Q: How does a nanobody grip a surface where acidic side chains, aromatic rings and exposed backbone lie side by side, each needing a different partner? The target is an HTH marR-type domain-containing protein from Eubacteriales.

Target sequence: MQRVIQSTISFYVMEFYKQFAAYTTQQLQEFGLSFGMMYFVIYVGKHPGCTPAEMTKKLHLDWGHCQRSVIKLVEDGFMTREKQGRSYHLGLTPAGERAFRTCHQVFFDWDAQNLSGLTEEEQHQLLSLLQKAARTRKESV

Starting nanobody: QVQLQESGGGLVQAGGSLRLSCAASGNTSSIYQMGWYRQAPGKEREFVAAIQASGSTNYADSVKGRFTISRDNAKNTVYLQMNSLKPEDTAVYYCASNVREYWGQGTQVTVSS

Here is the predicted structure of the unmutated complex.
Amino acid sequence: MQRVIQSTISFYVMEFYKQFAAYTTQQLQEFGLSFGMMYFVIYVGKHPGCTPAEMTKKLHLDWGHCQRSVIKLVEDGFMTREKQGRSYHLGLTPAGERAFRTCHQVFFDWDAQNLSGLTEEEQHQLLSLLQKAARTRKESV
Amino acid sequence: QVQLQESGGGLVQAGGSLRLSCAASGNTSSIYQMGWYRQAPGKEREFVAAIQASGSTNYADSVKGRFTISRDNAKNTVYLQMNSLKPEDTAVYYCASNVREYWGQGTQVTVSS
Repeated sequence: MQRVIQSTISFYVMEFYKQFAAYTTQQLQEFGLSFGMMYFVIYVGKHPGCTPAEMTKKLHLDWGHCQRSVIKLVEDGFMTREKQGRSYHLGLTPAGERAFRTCHQVFFDWDAQNLSGLTEEEQHQLLSLLQKAARTRKESV
Repeated sequence: QVQLQESGGGLVQAGGSLRLSCAASGNTSSIYQMGWYRQAPGKEREFVAAIQASGSTNYADSVKGRFTISRDNAKNTVYLQMNSLKPEDTAVYYCASNVREYWGQGTQVTVSS
């Protein structure tokens, strides 16, 4: 008898991911930003002056995708790229700052809209267990 | 630094078409995105359509397939072609540049049933 995937945490993580991605895509329409570009805007917003190399490493992303995304974000007026010595350093423009605030807020708005069936205590417990599981996975190497 | 002027609003019957224009003046070289928003009475201003410097376009789901945004770079003008209009499209339509950084004065669009 086969095990059913609907009895796994992974199945519901996939469902939440799809819902969050769809919601976020809608919230980013006015900026012309894809869901995939959100993380670059967030990272630079939290780490002004970072280099593309630092960002690529921290986000565990393909270098080519990161370079294309940075170029597009600069061309579309969301990021700056300034040479200081031998390195390029990234920042956000005023439009990038507005996009950053939206990218940051969608996490909280989604939780408020989609987890209201849980009590505050249940939400706190769920978050704590997810954080614990994420840290334990790294240590099992 | 940037002035935006809308035109082309008016009264139209449901199912009809209307074309809005937005002319930009001032420091137009600083413009990397232009878009349209709308505000119905008692509602918040909502995104309608935008066009990026790259030429890429984006639309709100409620207008996709019915509205088309385009730009004439020589005239520093963007257009919103609105087809298959519905009474729900009734609003003041605002031109904006650089994602809500600069605004026009708005033009009224009224769609009668």

A: The structures and binding effects discussed here are all computed, and none has been checked by experiment. Numbering is sequential along each chain, with no antibody scheme.

Initially, binder Q33, Y37, F47 and R100 surround target E30, with R100 forming a salt bridge. Binder Y32 and Q52 lie against target D76, while N98 and V99 hydrogen-bond through their backbones to target R98. Each mutant is compared with the parent, the best nanobody up to that point.

Q: What does A50Y do in CDR2?

A: It is predicted to be severely damaging. The alanine only grazes target E30, and with tyrosine the complex cannot be placed reliably. There may be too little room for a ring.

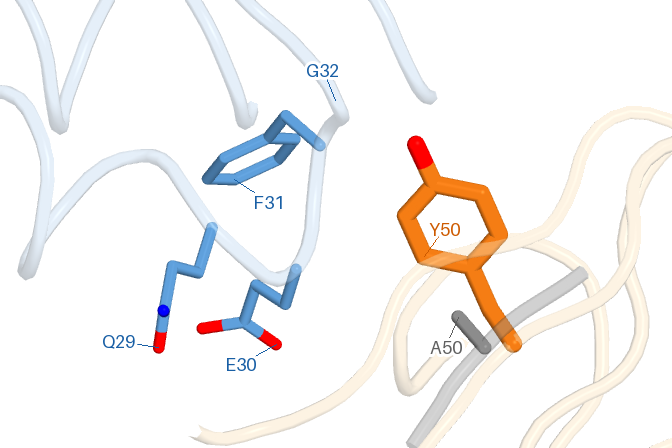
A50Y near target Q29, E30, F31 and G32, with the old side chain gray, the new one orange and target residues blue. The close-ups each come from a single predicted structure, whose polar contacts are dashed; the text goes by what most predictions agree on, which may be fewer bonds.

Q: And S56R, in the same loop?

A: S56R is predicted to be tolerated, with essentially no change. Serine has no stable partner, whereas arginine forms a salt bridge with target D76 but also lies against the positive K72. Attraction and repulsion may cancel.

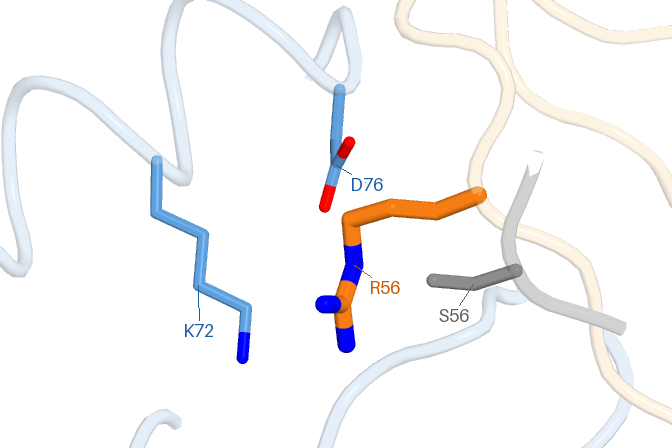
S56R with target K72 and D76.

Q: What about Y32F in CDR1?

A: Predicted affinity holds steady. Either ring rests against target D76, G77 and A95, so the hydroxyl seems dispensable. Binder V99 gains contact with target F78, to no evident benefit.

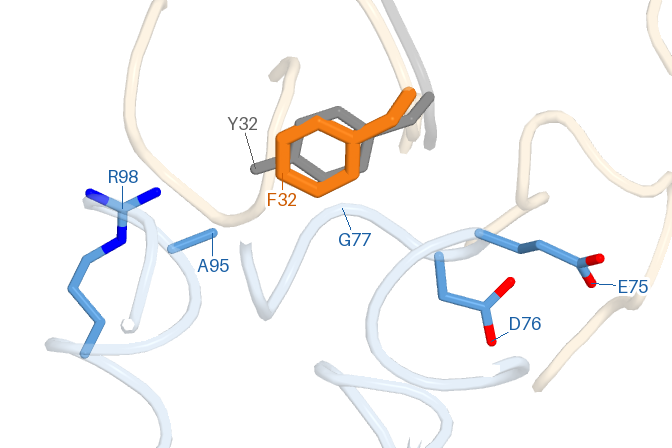
Y32F with target E75, D76, G77, A95 and R98.

Q: How does N58V in CDR2 fare?

A: The calculation disfavors it. Asparagine skims target Q29 and G32. Valine sits more firmly against Q29, but that residue loses its hydrogen bond to binder framework D61, plausibly a poor exchange.

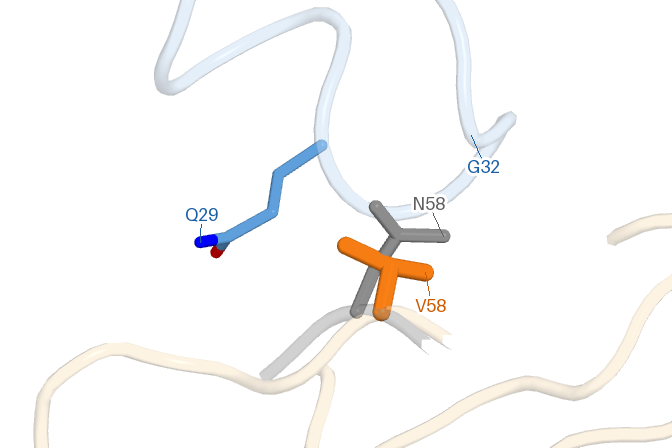
N58V with target Q29 and G32.

Q: What happens with Y32F/Q33L/V99T/R100G?

A: Predicted affinity falls steeply, and no dependable arrangement emerges. Leucine cannot make binder Q33's hydrogen bond to the target E30 backbone, glycine cannot replace the salt bridge, and threonine puts a hydroxyl near target F31. Y32F alone is neutral, but the blame cannot be assigned more closely.

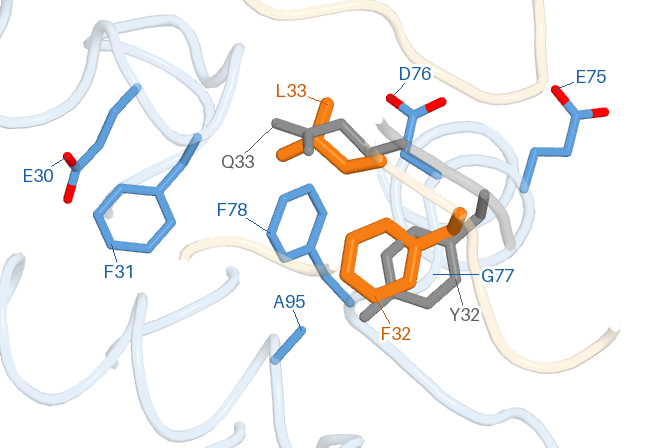
Y32F and Q33L with target E30, F31, E75, D76, G77, F78 and A95.

Q: And A50I/A53S/S54A/E101A?

A: This mutant is predicted to be damaging. Binder I50 presses on target E30, Q52 gains a hydrogen bond to the F31 backbone, and N58 meets Q29. Binder positions 53 and 101 remain marginal, and 54 loses its faint contact with target K72 and D76. These contacts do not explain the decline.

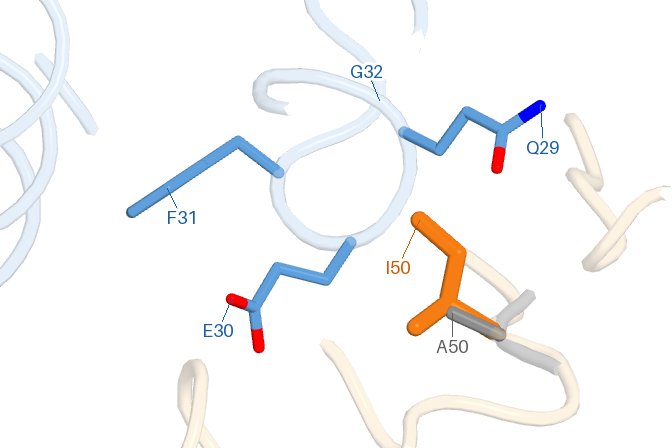
A50I with target Q29, E30, F31 and G32.

Q: What does V99E do in CDR3?

A: It is strongly disfavored by the calculation. Valine nestles against target E30 and F31, while glutamate leaves the binding mode uncertain. A carboxylate probably suits neither the neighboring acid nor the ring, even with target R98 nearby.

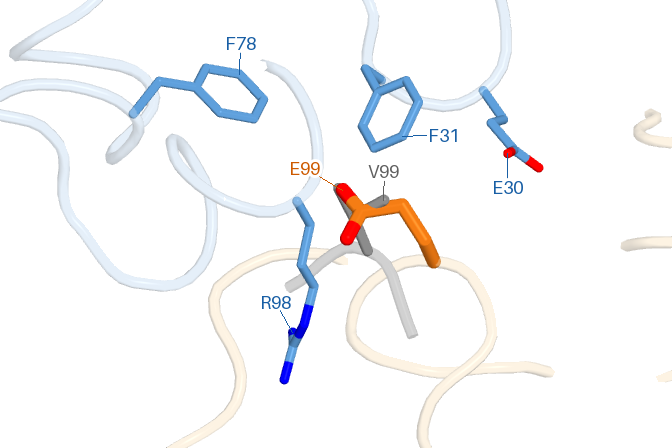
V99E with target E30, F31, F78 and R98.

Q: And V99L?

A: Predicted affinity falls. Leucine keeps the contact with target F31 but loses E30 and the backbone hydrogen bond to R98. Binder Q33's bond to the E30 backbone goes too. Being nonpolar appears insufficient here, and valine's compact shape may matter.

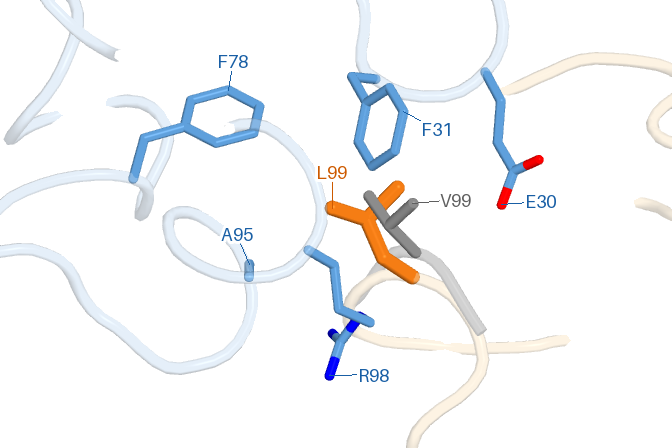
V99L with target E30, F31, F78, A95 and R98.

Q: What comes of Q52S/Y59L/R100Y/E101D?

A: The set is predicted to be very damaging, and the complex has no well-defined geometry. Binder Y59 and E101 are peripheral in the parent, so likelier causes are shortening Q52, which touches target D76, and removing the charge that pairs with target E30. Neither is isolated here.

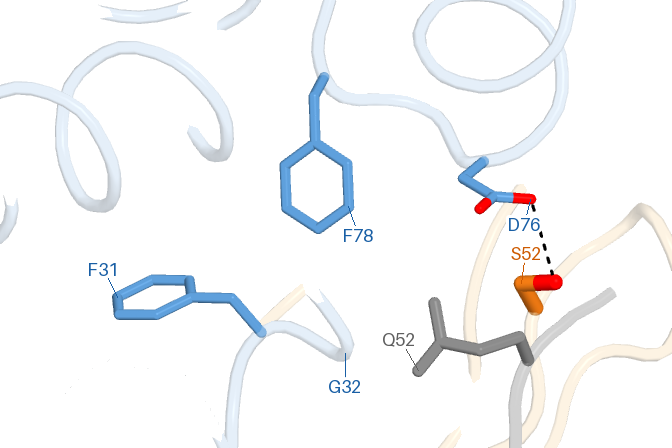
Q52S with target F31, G32, D76 and F78.

Q: What about Y32F/Q52R/S56R/N58F?

A: This combination is predicted to be advantageous and becomes the parent. Binder R52, where glutamine simply touched target D76, hydrogen-bonds to the backbones of F31 and D76 and lies against F78. Binder R56 bonds to the target G32 backbone, and F58 covers E30, F31 and G32. The binder's F32 ring moves over to target P94, A95 and R98.

Arginine's reach and multiple donors suit exposed carbonyls, and a flat ring can lie close over glycine. Still, this comparison cannot divide the credit among the mutations.

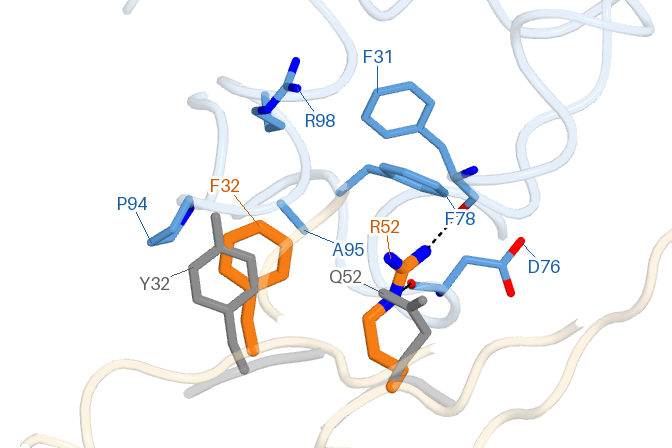
Y32F and Q52R with target F31, D76, F78, P94, A95 and R98, the old binder laid onto the new pose.

Q: How does A53W in CDR2 compare with that parent?

A: It is disfavored by the calculation. Neither alanine nor tryptophan holds a lasting contact with the target, so the contacts leave the loss unexplained.

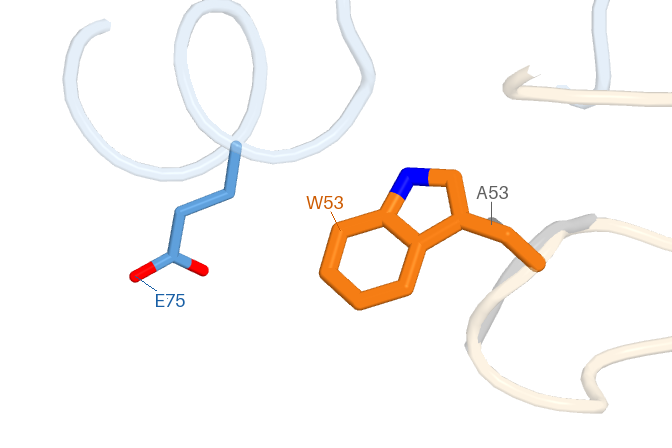
A53W near target E75, the old binder laid onto the new pose.

Q: And S54N next door?

A: Predicted affinity rises, and the mutation is carried forward. Serine has no consistent partner, but asparagine hydrogen-bonds to the backbone of target E75, and binder R52 gains contact with target A95. The longer amide probably reaches a carbonyl that serine cannot.

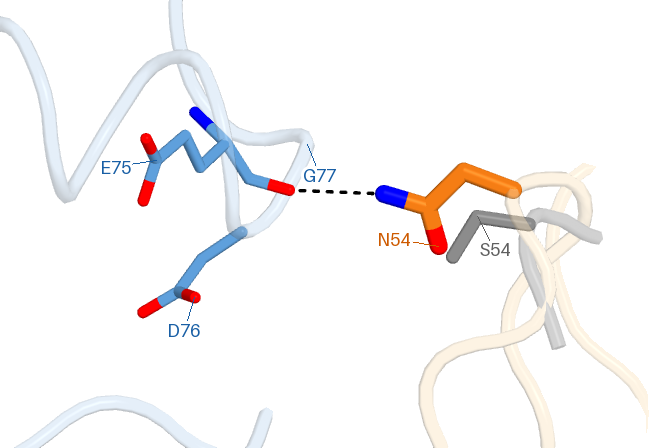
S54N with target E75, D76 and G77.

Q: What does R52L/R56K/F58L/R100N do?

A: The calculation heavily disfavors it and finds no trustworthy placement. In the parent, binder R52 and R56 bond to target backbone, R56 and R100 form salt bridges with D76 and E30, and F58 covers the E30 to G32 stretch. Replacing them all disturbs much of the interface, obscuring individual costs.

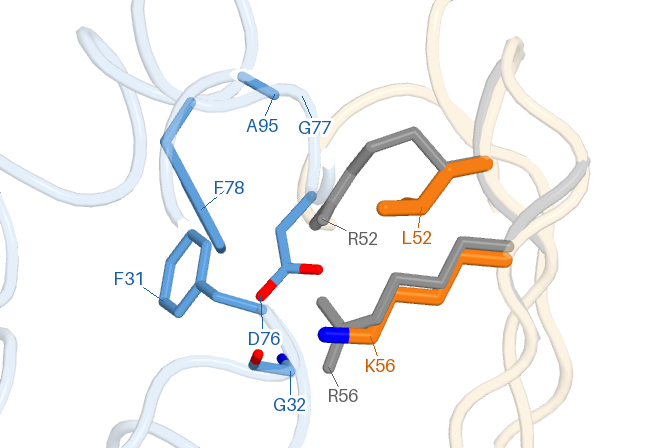
R52L and R56K with target F31, G32, D76, G77, F78 and A95, the variant laid onto the parent's pose.

Q: And F32T/R52L/R56K/F58W?

A: Predicted affinity falls sharply. The nanobody shifts, and its W58 keeps the old ring's contacts while adding hydrogen bonds to the target Q29 and E30 backbones. Binder N98 and E101 also engage target R98.

However, binder T32 leaves the P94 patch, L52 makes none of arginine's hydrogen bonds, and K56, though still paired with target D76, gives up G32 and approaches the like-charged K72. Binder Q33 and N54 lose their bonds to target backbone too. Together these losses seem to outweigh the gains.

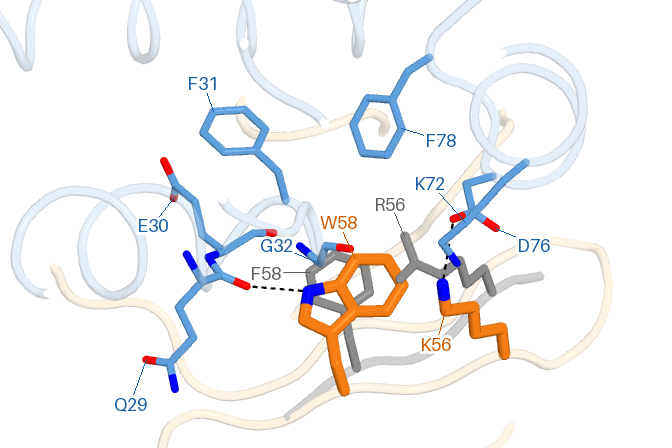
F58W and R56K with target Q29, E30, F31, G32, K72, D76 and F78.

Q: How about F32V/R52I/R56N/F58Y?

A: These mutations are predicted to be highly damaging, with no credible docking to inspect. Tyrosine retains a ring at binder position 58, but valine offers less surface to target P94 and A95, and both CDR2 arginines are gone. Their missing hydrogen bonds and charge may contribute.

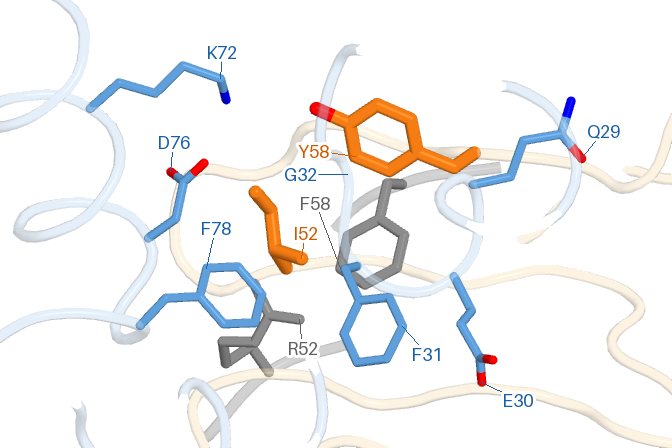
F58Y and R52I with target Q29, E30, F31, G32, K72, D76 and F78.

Q: What does R100G do by itself?

A: It lowers predicted affinity. The salt bridge to target E30 disappears, and glycine merely brushes R98. As the nanobody shifts, its F32 slides from target P94 and R98 to D76, G77 and F78, and its R52 loses the D76 backbone bond. The salt bridge may help set the whole orientation.

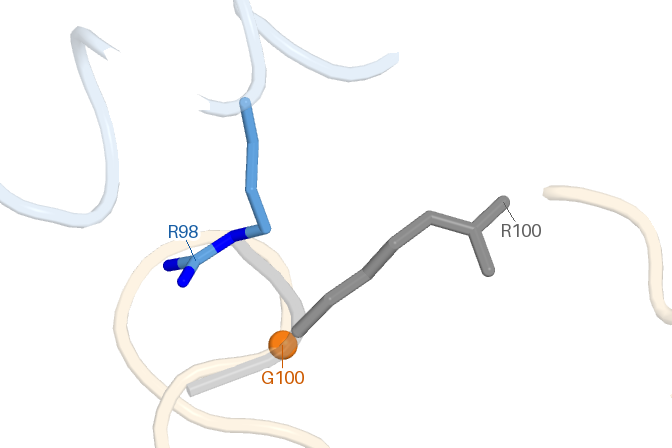
R100G near target R98, the old binder laid onto the new pose.

Q: And R52Q, restoring the starting residue?

A: Predicted affinity falls a long way. Glutamine hardly reaches target F31 and D76, whose backbones arginine links. Binder N54 loses its bond to target E75, and F32 again slips away from P94 and R98. This single change suggests that R52 organizes its neighbors in this parent.

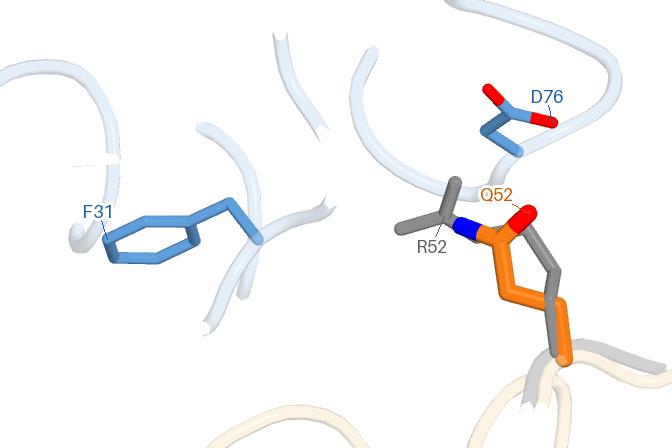
R52Q with target F31 and D76, the old binder laid onto the new pose.

Q: What about R100H?

A: R100H is predicted to be damaging. Histidine hydrogen-bonds to target E30, but the salt bridge is lost. Shorter and mostly uncharged, it is probably an incomplete substitute for arginine.

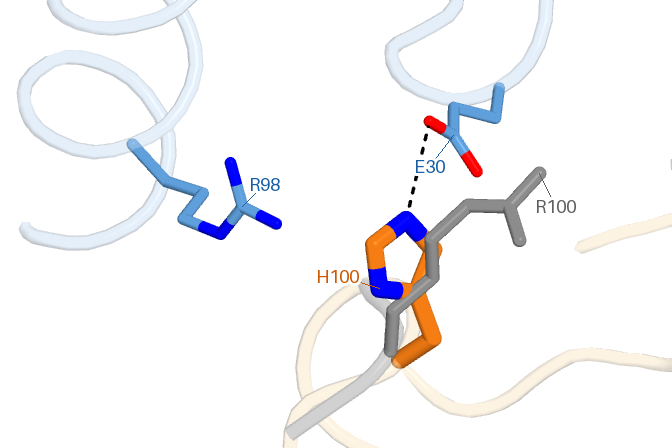
R100H with target E30 and R98.

Q: Which design is best overall?

A: The one carrying Y32F/Q52R/S54N/S56R/N58F. Its modeled interface is confident, and its predicted affinity is far above that of the start.

Final nanobody: QVQLQESGGGLVQAGGSLRLSCAASGNTSSIFQMGWYRQAPGKEREFVAAIRANGRTFYADSVKGRFTISRDNAKNTVYLQMNSLKPEDTAVYYCASNVREYWGQGTQVTVSS

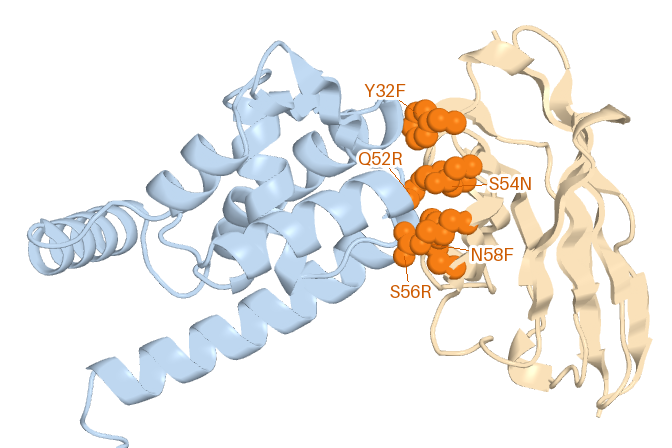
The whole final complex, with the target pale blue, the binder pale orange and side chains that differ from the start as orange spheres.

Q: What does this target want from a binder?

A: The predictions favor hydrogen-bond donors that reach its exposed backbone: binder R52 for target F31 and D76, N54 for E75, R56 for G32 and Q33 for E30. Positive charge suits the acids, with binder R100 at target E30 and R56 at D76. Compact V99 fits against target E30 and F31, and framework Y37 and F47 complete the surroundings of E30. Phenylalanines at binder positions 32 and 58 cover target P94/A95 and E30 to G32, although their benefit, like that of R56, appears only in combination.

The calculations argue against bulky rings at binder positions 50 and 53, glutamate or leucine at 99, and giving up arginine at 52 or 100. Positive charge near target K72 may cancel its own benefit, and new contacts seem to help little when they displace the existing hydrogen bonds.